# Recognition of the TRIM33 bromodomain by an antibody Fv

A surface that mixes nonpolar side chains with charges and exposed backbone poses a dilemma: a binder must displace water from the greasy parts without leaving the polar groups unpaired. The site studied here, formed by helices and loops of the bromodomain of the human E3 ubiquitin-protein ligase TRIM33, was such a surface. All structures and binding effects described were computed, not measured in a laboratory.

Target sequence: GLSPVDQRKCERLLLYLYCHELSIEFQEPVPASIPNYYKIIKKPMDLSTVKKKLQKKHSQHYQIPDDFVADVRLIFKNCERFNEMMKVVQVYADTQEINLKADSEVAQAGKAVALYFEDKLTEI

Starting antibody: VH: QVQLVQSGAEVKKPGASVKVSCKAFGYISDFLPVHWVRQAPGQGLEWVGWIFIEIGLTNYAQKFQGRVTMTRDTSISTAYMELSRLRSDDTAVYYCAREAYDKGVPLGFAYWGQGTMVTVSS VL: DIQMTQSPSSVSASVGDRVTIACRASQSIGNYLNWYQQRPGKAPQLLIYAASNLQSGVPSRFSGSGSGTDFTLTINSLQPEDFATYYCQQNRRLPLTFGGGTKLEIK

Predicted starting complex, target first:
Amino acid sequence: GLSPVDQRKCERLLLYLYCHELSIEFQEPVPASIPNYYKIIKKPMDLSTVKKKLQKKHSQHYQIPDDFVADVRLIFKNCERFNEMMKVVQVYADTQEINLKADSEVAQAGKAVALYFEDKLTEI
Amino acid sequence: QVQLVQSGAEVKKPGASVKVSCKAFGYISDFLPVHWVRQAPGQGLEWVGWIFIEIGLTNYAQKFQGRVTMTRDTSISTAYMELSRLRSDDTAVYYCAREAYDKGVPLGFAYWGQGTMVTVSS
Amino acid sequence: DIQMTQSPSSVSASVGDRVTIACRASQSIGNYLNWYQQRPGKAPQLLIYAASNLQSGVPSRFSGSGSGTDFTLTINSLQPEDFATYYCQQNRRLPLTFGGGTKLEIK
């Protein structure tokens, strides 16, 4: 398990993420109703799952801080991957309109929260 | 390094079906579809269609609608093309190809399989 | 469908020559035009993408130009390995289509 100091640092980082104004879309698992999500994303992750794994009773409780950090980064890597795949599919579905598809609002939020996490990680 | 490896040559009679495989090695564009392109002996290149491996979405050239089926097995990074009701003018080398991808821009077919000769004769 | 017309269908040239191959689209394709080289018995290889960009590893003697409907592949100072068949291909709209090819032969 995590040292007491590392446990408190991870808990503090998680609190920062939950309190970020753009984090709402990442607080719970992506609904199964979102088309193609679980075909594209093989290792889903979200803040509620990270929260559960941070509890010592969890069967996959983090043993080192790097595993916590990897799961948080996975949330935002998944968001980026899904957004990029959907943009490419759109290009091929009707026309090959290069660079016309903007990042979704959720993808923009994911980028912002990811940068915020990285800043907070270096402060702690 | 990306490499596309196709199944071996096939000899078929008219009316039969053939299924060609294309396995990807190395990391590249799981965002981009696998394309199939054929070339009859002494002739030019002809696009058959594409499949997005991850989601199974397909698009076929009109000429092949109703006779071609593209499928995939995501667990082994493999795409398949099946052509049914074969006739002598389906004799060709069948290539799989993938586009390179850079910052939202699909580039030309940067990666090609070695080709699979399909011969249709009575 | 967008038809791609290549000319000439064949060209005979010597090592050291400059060769120009034309490709015309039946409707505007912007810069969505790729060039491939195919040596006998081999799969095609990408030379130029987006009309004018050299694919990684392609010698600088190859260049592409044009936009809209009229495109050109130029090979400066031909080398022995350049004797092959060349294809243009549009990737603006489905179905993707290729030109009929230009065979470059040694004189």

Numbering is sequential along each chain and follows no antibody scheme. Binder residues are marked heavy or light, and all others belong to the target.

## The heavy and light binding loops

The starting design, the initial running best, could not be placed reliably on the target, so the contacts of its residues were unknown. The first variant, heavy L32->P + heavy P106->I + light L94->Y, ranked about level with it and was not kept. Heavy I106 lay against target V91 and Y92, while the other new residues only grazed the surface. These contacts brought no evident advantage.

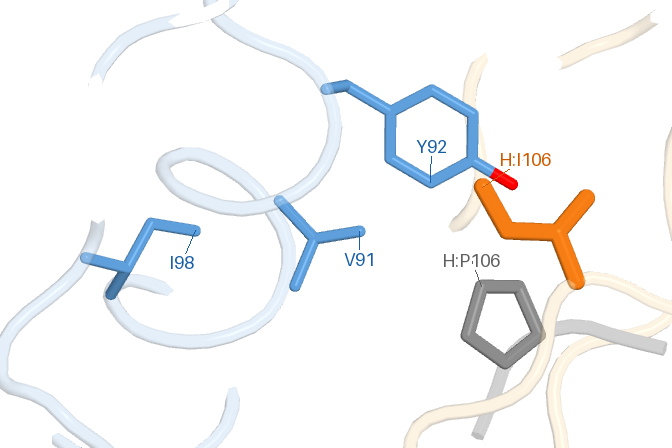
Heavy P106->I beside target V91, Y92 and I98, with the old side chain gray, the new one orange and target residues blue. Throughout, dashed lines are the polar contacts of just the one model drawn; some don't hold up in repeat predictions, and the text doesn't count them.

Light Y32->A removed an aromatic ring from CDR-L1. The predicted effect was negative, and the pose remained too uncertain to show why.

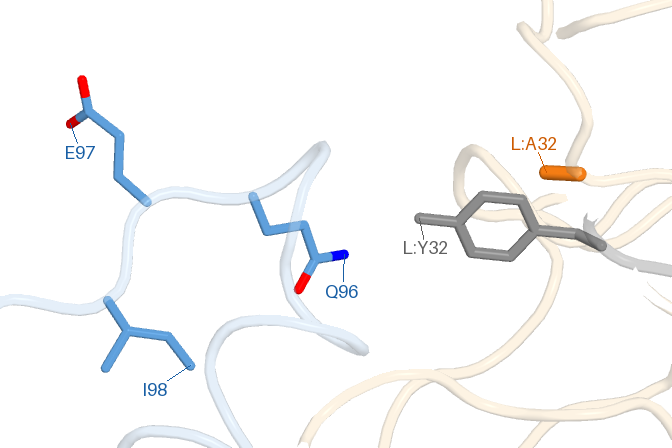
Light Y32->A with target Q96, E97 and I98.

Light Y32->F kept that ring and deleted only its hydroxyl. This variant also ranked lower than the start. The hydroxyl may have mattered, but no dependable pose identified a partner for it.

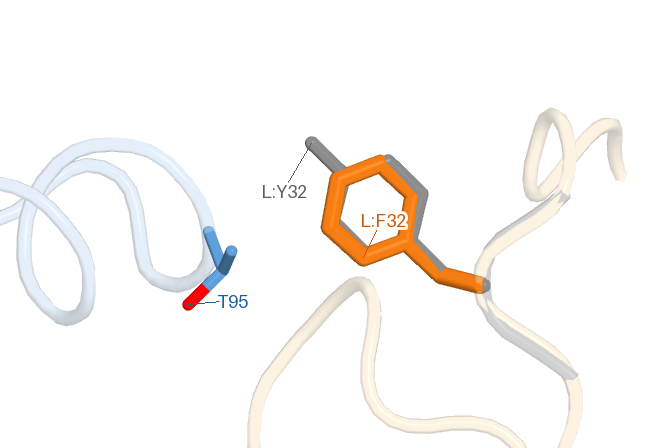
Light Y32->F near target T95, with the old binder overlaid on the new pose.

Heavy F31->E + heavy I55->L + light R93->S shifted the binder toward negative charge. Predicted affinity decreased, with no settled pose to implicate any one edit.

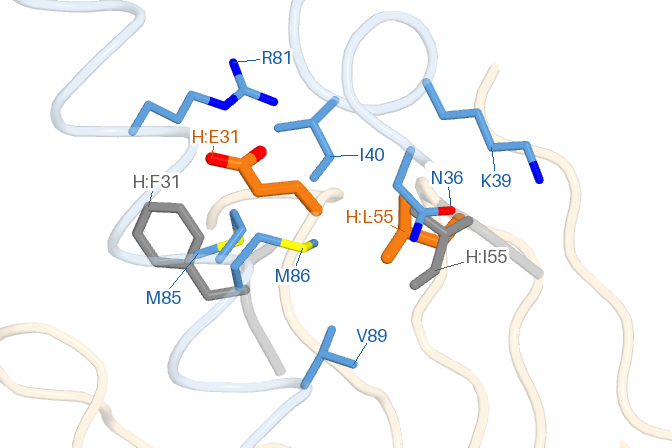
Heavy I55->L and heavy F31->E with target N36, I40, R81 and M85.

Heavy D30->W + heavy F31->Y + heavy V105->F added aromatic bulk. The combination was predicted to be harmful and left the binding geometry unresolved.

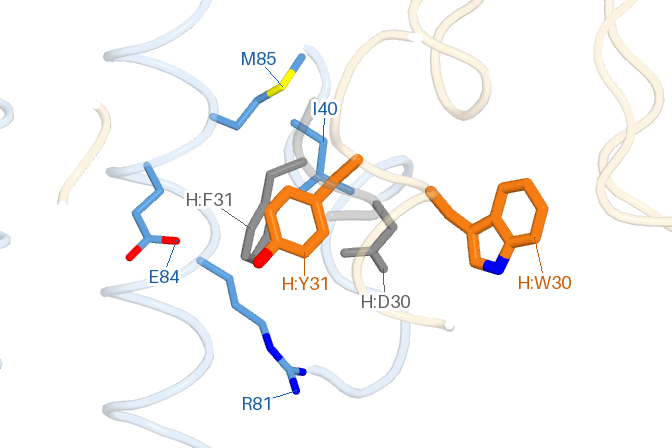
Heavy F31->Y and heavy D30->W, overlaid in the new pose, with target I40, R81, E84 and M85.

Light R93->Q replaced a charge in CDR-L3 with a neutral amide. It was predicted to be harmless but gave no clear pose, and the start remained the running best.

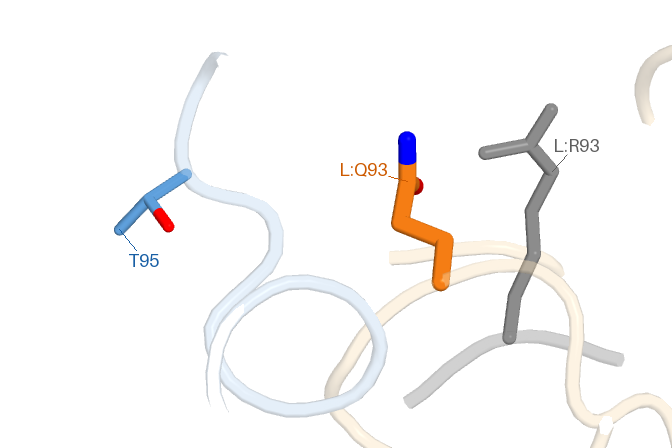
Light R93->Q near target T95.

## Heavy CDR-H2 and the region around target I40

Heavy E54->I exchanged a carboxylate, whose contacts were likewise unknown, for a branched hydrocarbon. The variant ranked higher and became the running best. The binder now had a definite pose, with heavy I54 resting on target I40. Isoleucine probably suited this nonpolar neighbor because, unlike glutamate, it can be buried without the cost of stripping water from a charge.

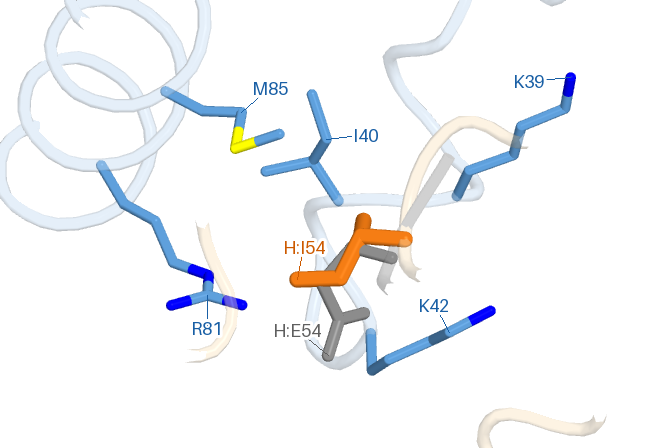
Heavy E54->I with target K39, I40, R81 and M85.

## The target helix bearing Y92 and the loop beyond it

The next variant was heavy L32->P + light N91->V + light L94->Y. Heavy L32 had brushed target V88, light N91 had skimmed T95 and Q96, and light L94 had lain against Q96 and I98. Predicted affinity increased, and all three edits were carried forward.

Light Y94 hydrogen-bonded to the backbone of target Y92 and covered T95 and I98, whereas the proline and valine made only marginal contact. Heavy F52 gained packing on V88 and heavy Y101 a hydrogen bond to E84, while heavy W50 left I98 and heavy I55 left M85. The tyrosine's combination of ring and hydroxyl was a plausible contributor, but it was not isolated. Two of these edits had appeared in the first variant without benefit, so context probably mattered.

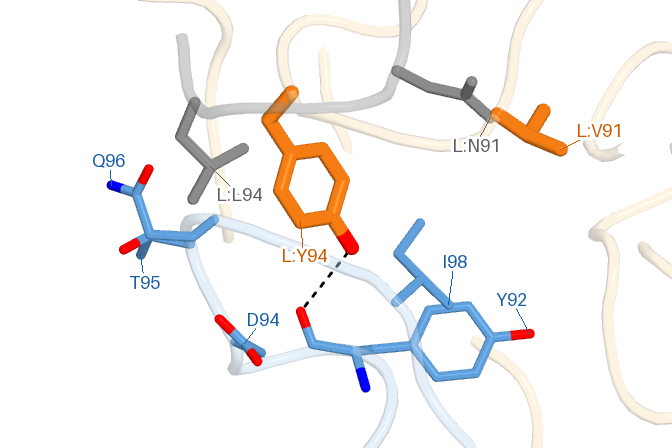
Light L94->Y and light N91->V with target Y92, T95, Q96 and I98.

Heavy F31->M + heavy D102->E + light R93->S altered three different environments. Heavy F31 had covered target R81, E84, M85 and V88, heavy D102 had lacked a stable partner, and light R93 had formed a salt bridge with E97 and a hydrogen bond to the Q96 backbone. The predicted effect was neutral, and the running best stood. Methionine retained the ring's partners, while serine gave up both polar links. A new salt bridge from heavy D30 to R81 may have offset that loss, or the links may have been worth little.

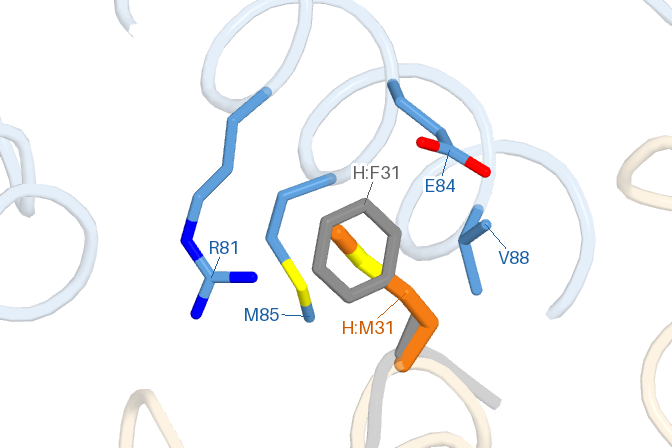
Heavy F31->M with target R81, E84, M85 and V88.

Light Y32->A was then tried in the newer background, where the tyrosine only grazed target I98 and N99. This time it was predicted to be harmless, though it was not adopted. Alanine made no lasting contact, suggesting that the ring had contributed little in this pose.

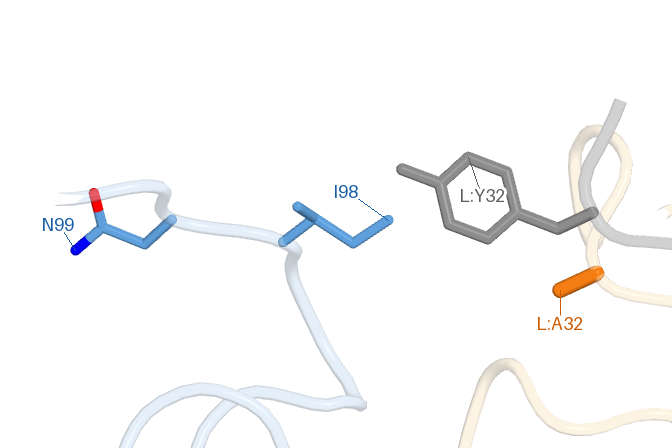
Light Y32->A with target I98 and N99.

Heavy V105->R replaced a CDR-H3 valine that rested on target L100. Predicted affinity was essentially unchanged, and valine stayed. Arginine also lay against L100, its methylene groups presumably standing in for the smaller hydrocarbon.

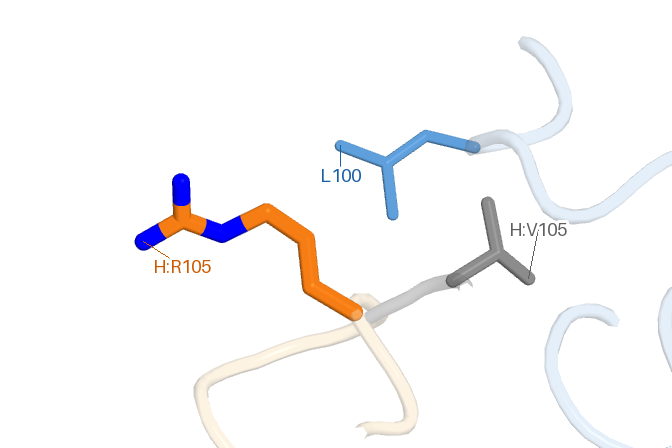
Heavy V105->R, overlaid in the new pose, beside target L100.

## The surface around target M85

Heavy I54->D put a short acid where isoleucine had packed against target I40 and M85. Predicted affinity decreased sharply. Aspartate made only glancing contact with K39, and heavy F31 lost its packing on R81 and E84. New interactions nearby, including a salt bridge from heavy D30 to R81, did not compensate. Together with the original glutamate, this suggested that the position needed nonpolar contact, despite the target's neighboring positive charges.

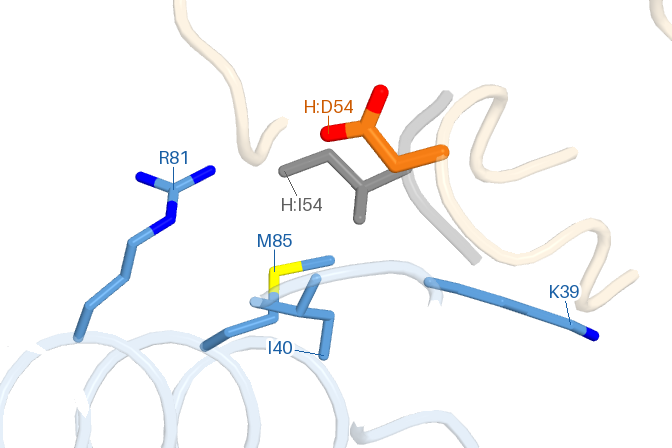
Heavy I54->D with target K39, I40, R81 and M85.

Heavy F31->I removed the ring that spanned target R81, E84, M85 and V88. The variant ranked alongside the running best without replacing it. Isoleucine kept all those partners except R81, which paired with heavy D30. Heavy K103 gained a salt bridge to E80 but also approached the like charge of K111. Aromaticity thus seemed dispensable at heavy position 31.

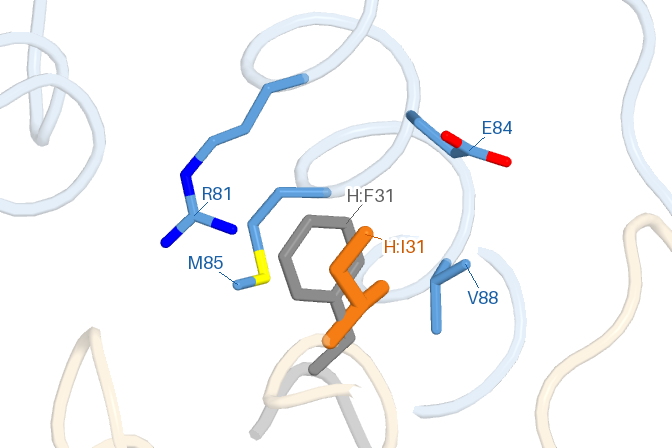
Heavy F31->I with target R81, E84, M85 and V88.

## Heavy CDR-H3 and the light chain opposite target Y92 and T95

In heavy E99->D + light G30->S + light Y32->R, the outgoing glutamate had both hydrogen-bonded to target Y92 and packed against it. The glycine had made no persistent contact, and the tyrosine had brushed I98 and N99. The predicted effect was positive, and this variant became the running best.

Light R32 hydrogen-bonded to the T95 backbone and lay along I98, while heavy D99 preserved the bond to Y92. Heavy Y101 traded its bond to E84 for packing on Y92, and heavy I55 regained M85. Arginine, with hydrogen-bond donors at the end of a hydrocarbon stem, plausibly suited a loop offering both backbone carbonyls and an isoleucine. The gain, however, could be assigned only to the edits as a group.

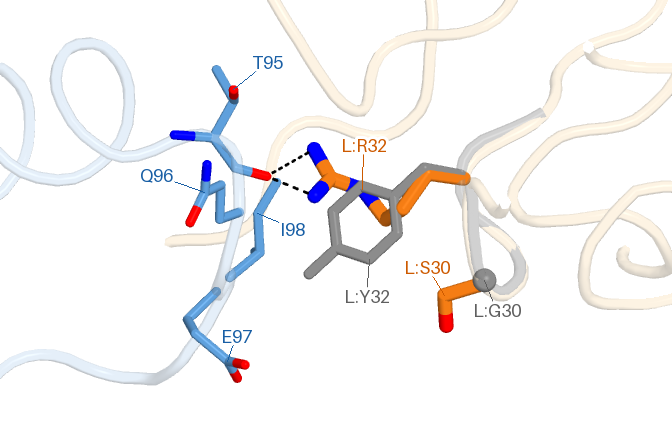
Light Y32->R and light G30->S, overlaid in the new pose, with target T95, Q96, E97 and I98.

Heavy D99->I + heavy Y101->V + light R92->S followed. The aspartate had bonded to target Y92, the tyrosine had covered V88 and Y92, and the arginine had rested on Q96 while bonding to T95 through its own backbone. The variant ranked far lower. Heavy I99 touched Y92 without a hydrogen bond, heavy V101 made no steady contact, and light S92 formed a backbone-to-backbone bond with I98. Depriving Y92 of both a polar partner and an aromatic neighbor was a likely cause, although the edits were not tested separately.

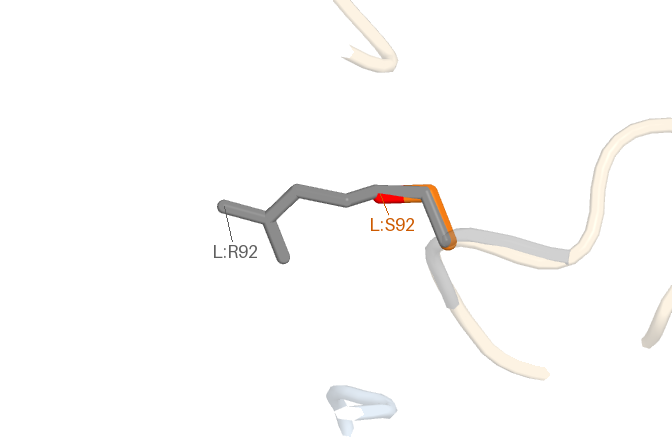
Light R92->S, overlaid in the new pose, with no target residue close enough to draw.

## Heavy CDR-H1 and the helix face from target R81 to V88

Heavy F31->L + light V91->E + light R92->K replaced the ring over target R81, E84, M85 and V88, a valine that skimmed T95, and the arginine at T95 and Q96. The set was predicted to be harmful. Leucine lost R81, glutamate still only skimmed T95, and lysine kept the arginine's contacts while adding a bond to the Q96 backbone. Heavy W50 and heavy F52 lost packing on Y92 and V88, respectively. Since isoleucine had surrendered R81 without penalty, the unpaired acid or the looser packing seemed likelier causes.

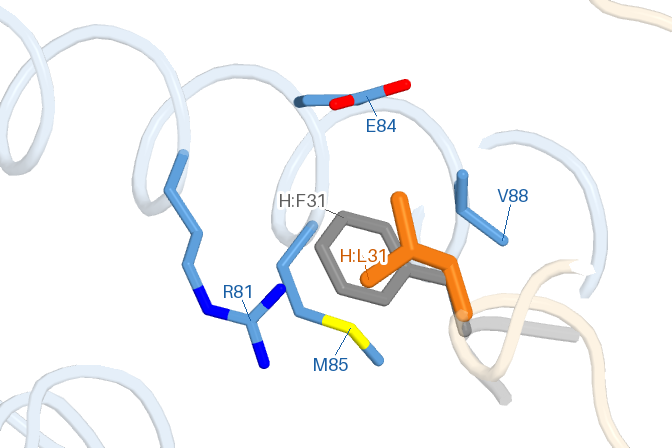
Heavy F31->L with target R81, E84, M85 and V88.

Heavy F31->W, made alone, enlarged the ring on that same patch. Predicted affinity decreased. Tryptophan retained target R81, M85 and V88 but lost E84, and heavy F52 came away from V88. The indole was perhaps too bulky to fit without disturbing its neighbors.

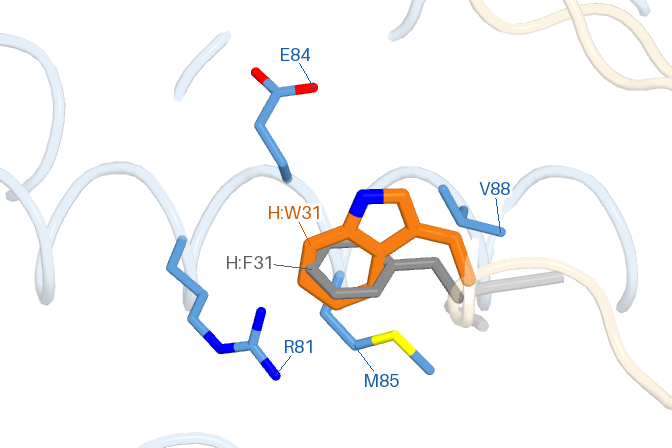
Heavy F31->W with target R81, E84, M85 and V88.

Heavy F31->I + heavy I55->H + light R93->H changed the same phenylalanine, an isoleucine lying on target N36, I40 and M85, and an arginine that by now only grazed T95 and Q96. The predicted effect was strongly negative. Heavy I31 lost R81, heavy H55 kept N36 and M85 but lost I40, and light H93 scarcely reached T95. Heavy F31->I and other replacements of light R93 had been tolerated in earlier backgrounds, so suspicion fell on the more polar histidine at heavy position 55, though no variant isolated it.

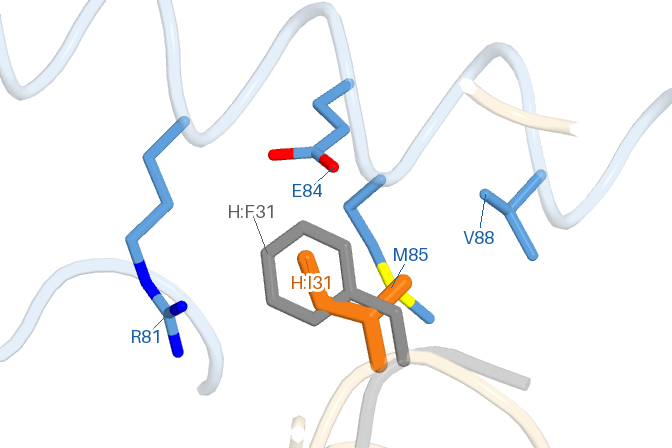
Heavy F31->I with target R81, E84, M85 and V88.

## The interface as a whole

The best design overall carried heavy L32->P + heavy E54->I + heavy E99->D + light G30->S + light Y32->R + light N91->V + light L94->Y. It ranked far higher than the start, and its interface was modelled with confidence.

Final antibody: VH: QVQLVQSGAEVKKPGASVKVSCKAFGYISDFPPVHWVRQAPGQGLEWVGWIFIIIGLTNYAQKFQGRVTMTRDTSISTAYMELSRLRSDDTAVYYCARDAYDKGVPLGFAYWGQGTMVTVSS VL: DIQMTQSPSSVSASVGDRVTIACRASQSISNRLNWYQQRPGKAPQLLIYAASNLQSGVPSRFSGSGSGTDFTLTINSLQPEDFATYYCQQVRRYPLTFGGGTKLEIK

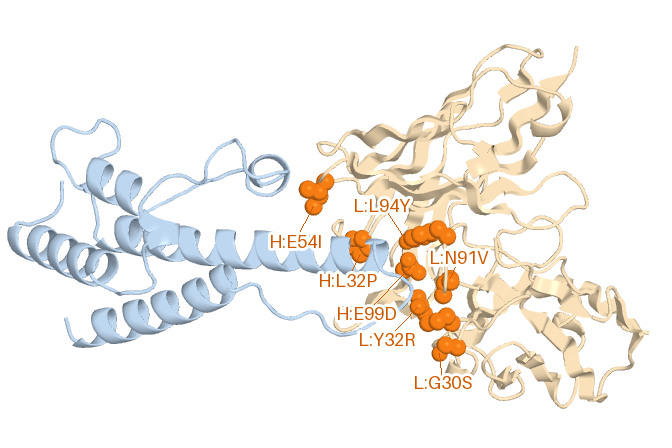
The final complex, with the target pale blue, the binder pale orange and side chains that differ from the start as orange spheres.

The predictions favored nonpolar cover for target I40 and M85, supplied by isoleucines at heavy positions 54 and 55, with the clearest evidence at 54. Heavy F31 and heavy F52 extended that cover to V88. Position 31 appeared to need a hydrophobic side chain of moderate size, such as phenylalanine, isoleucine or methionine.

Target Y92 was surrounded by the rings of heavy P32, P33, W50, F52, Y101 and P106, with heavy D99 as a hydrogen-bond partner. On the light chain, the favored design paired packing with hydrogen bonds to the target backbone, through light Y94 at Y92 and light R32 at T95, while light R92 held T95 and Q96. Support for these preferences came from grouped edits and modelled contacts. One possible repulsion, between heavy framework R72 and target K39, remained untested.

The predictions argued against an acid at heavy position 54 and tryptophan at heavy position 31. Less directly, they disfavored histidine at heavy position 55, an acid at light position 91, and removal of the polar and aromatic partners of target Y92.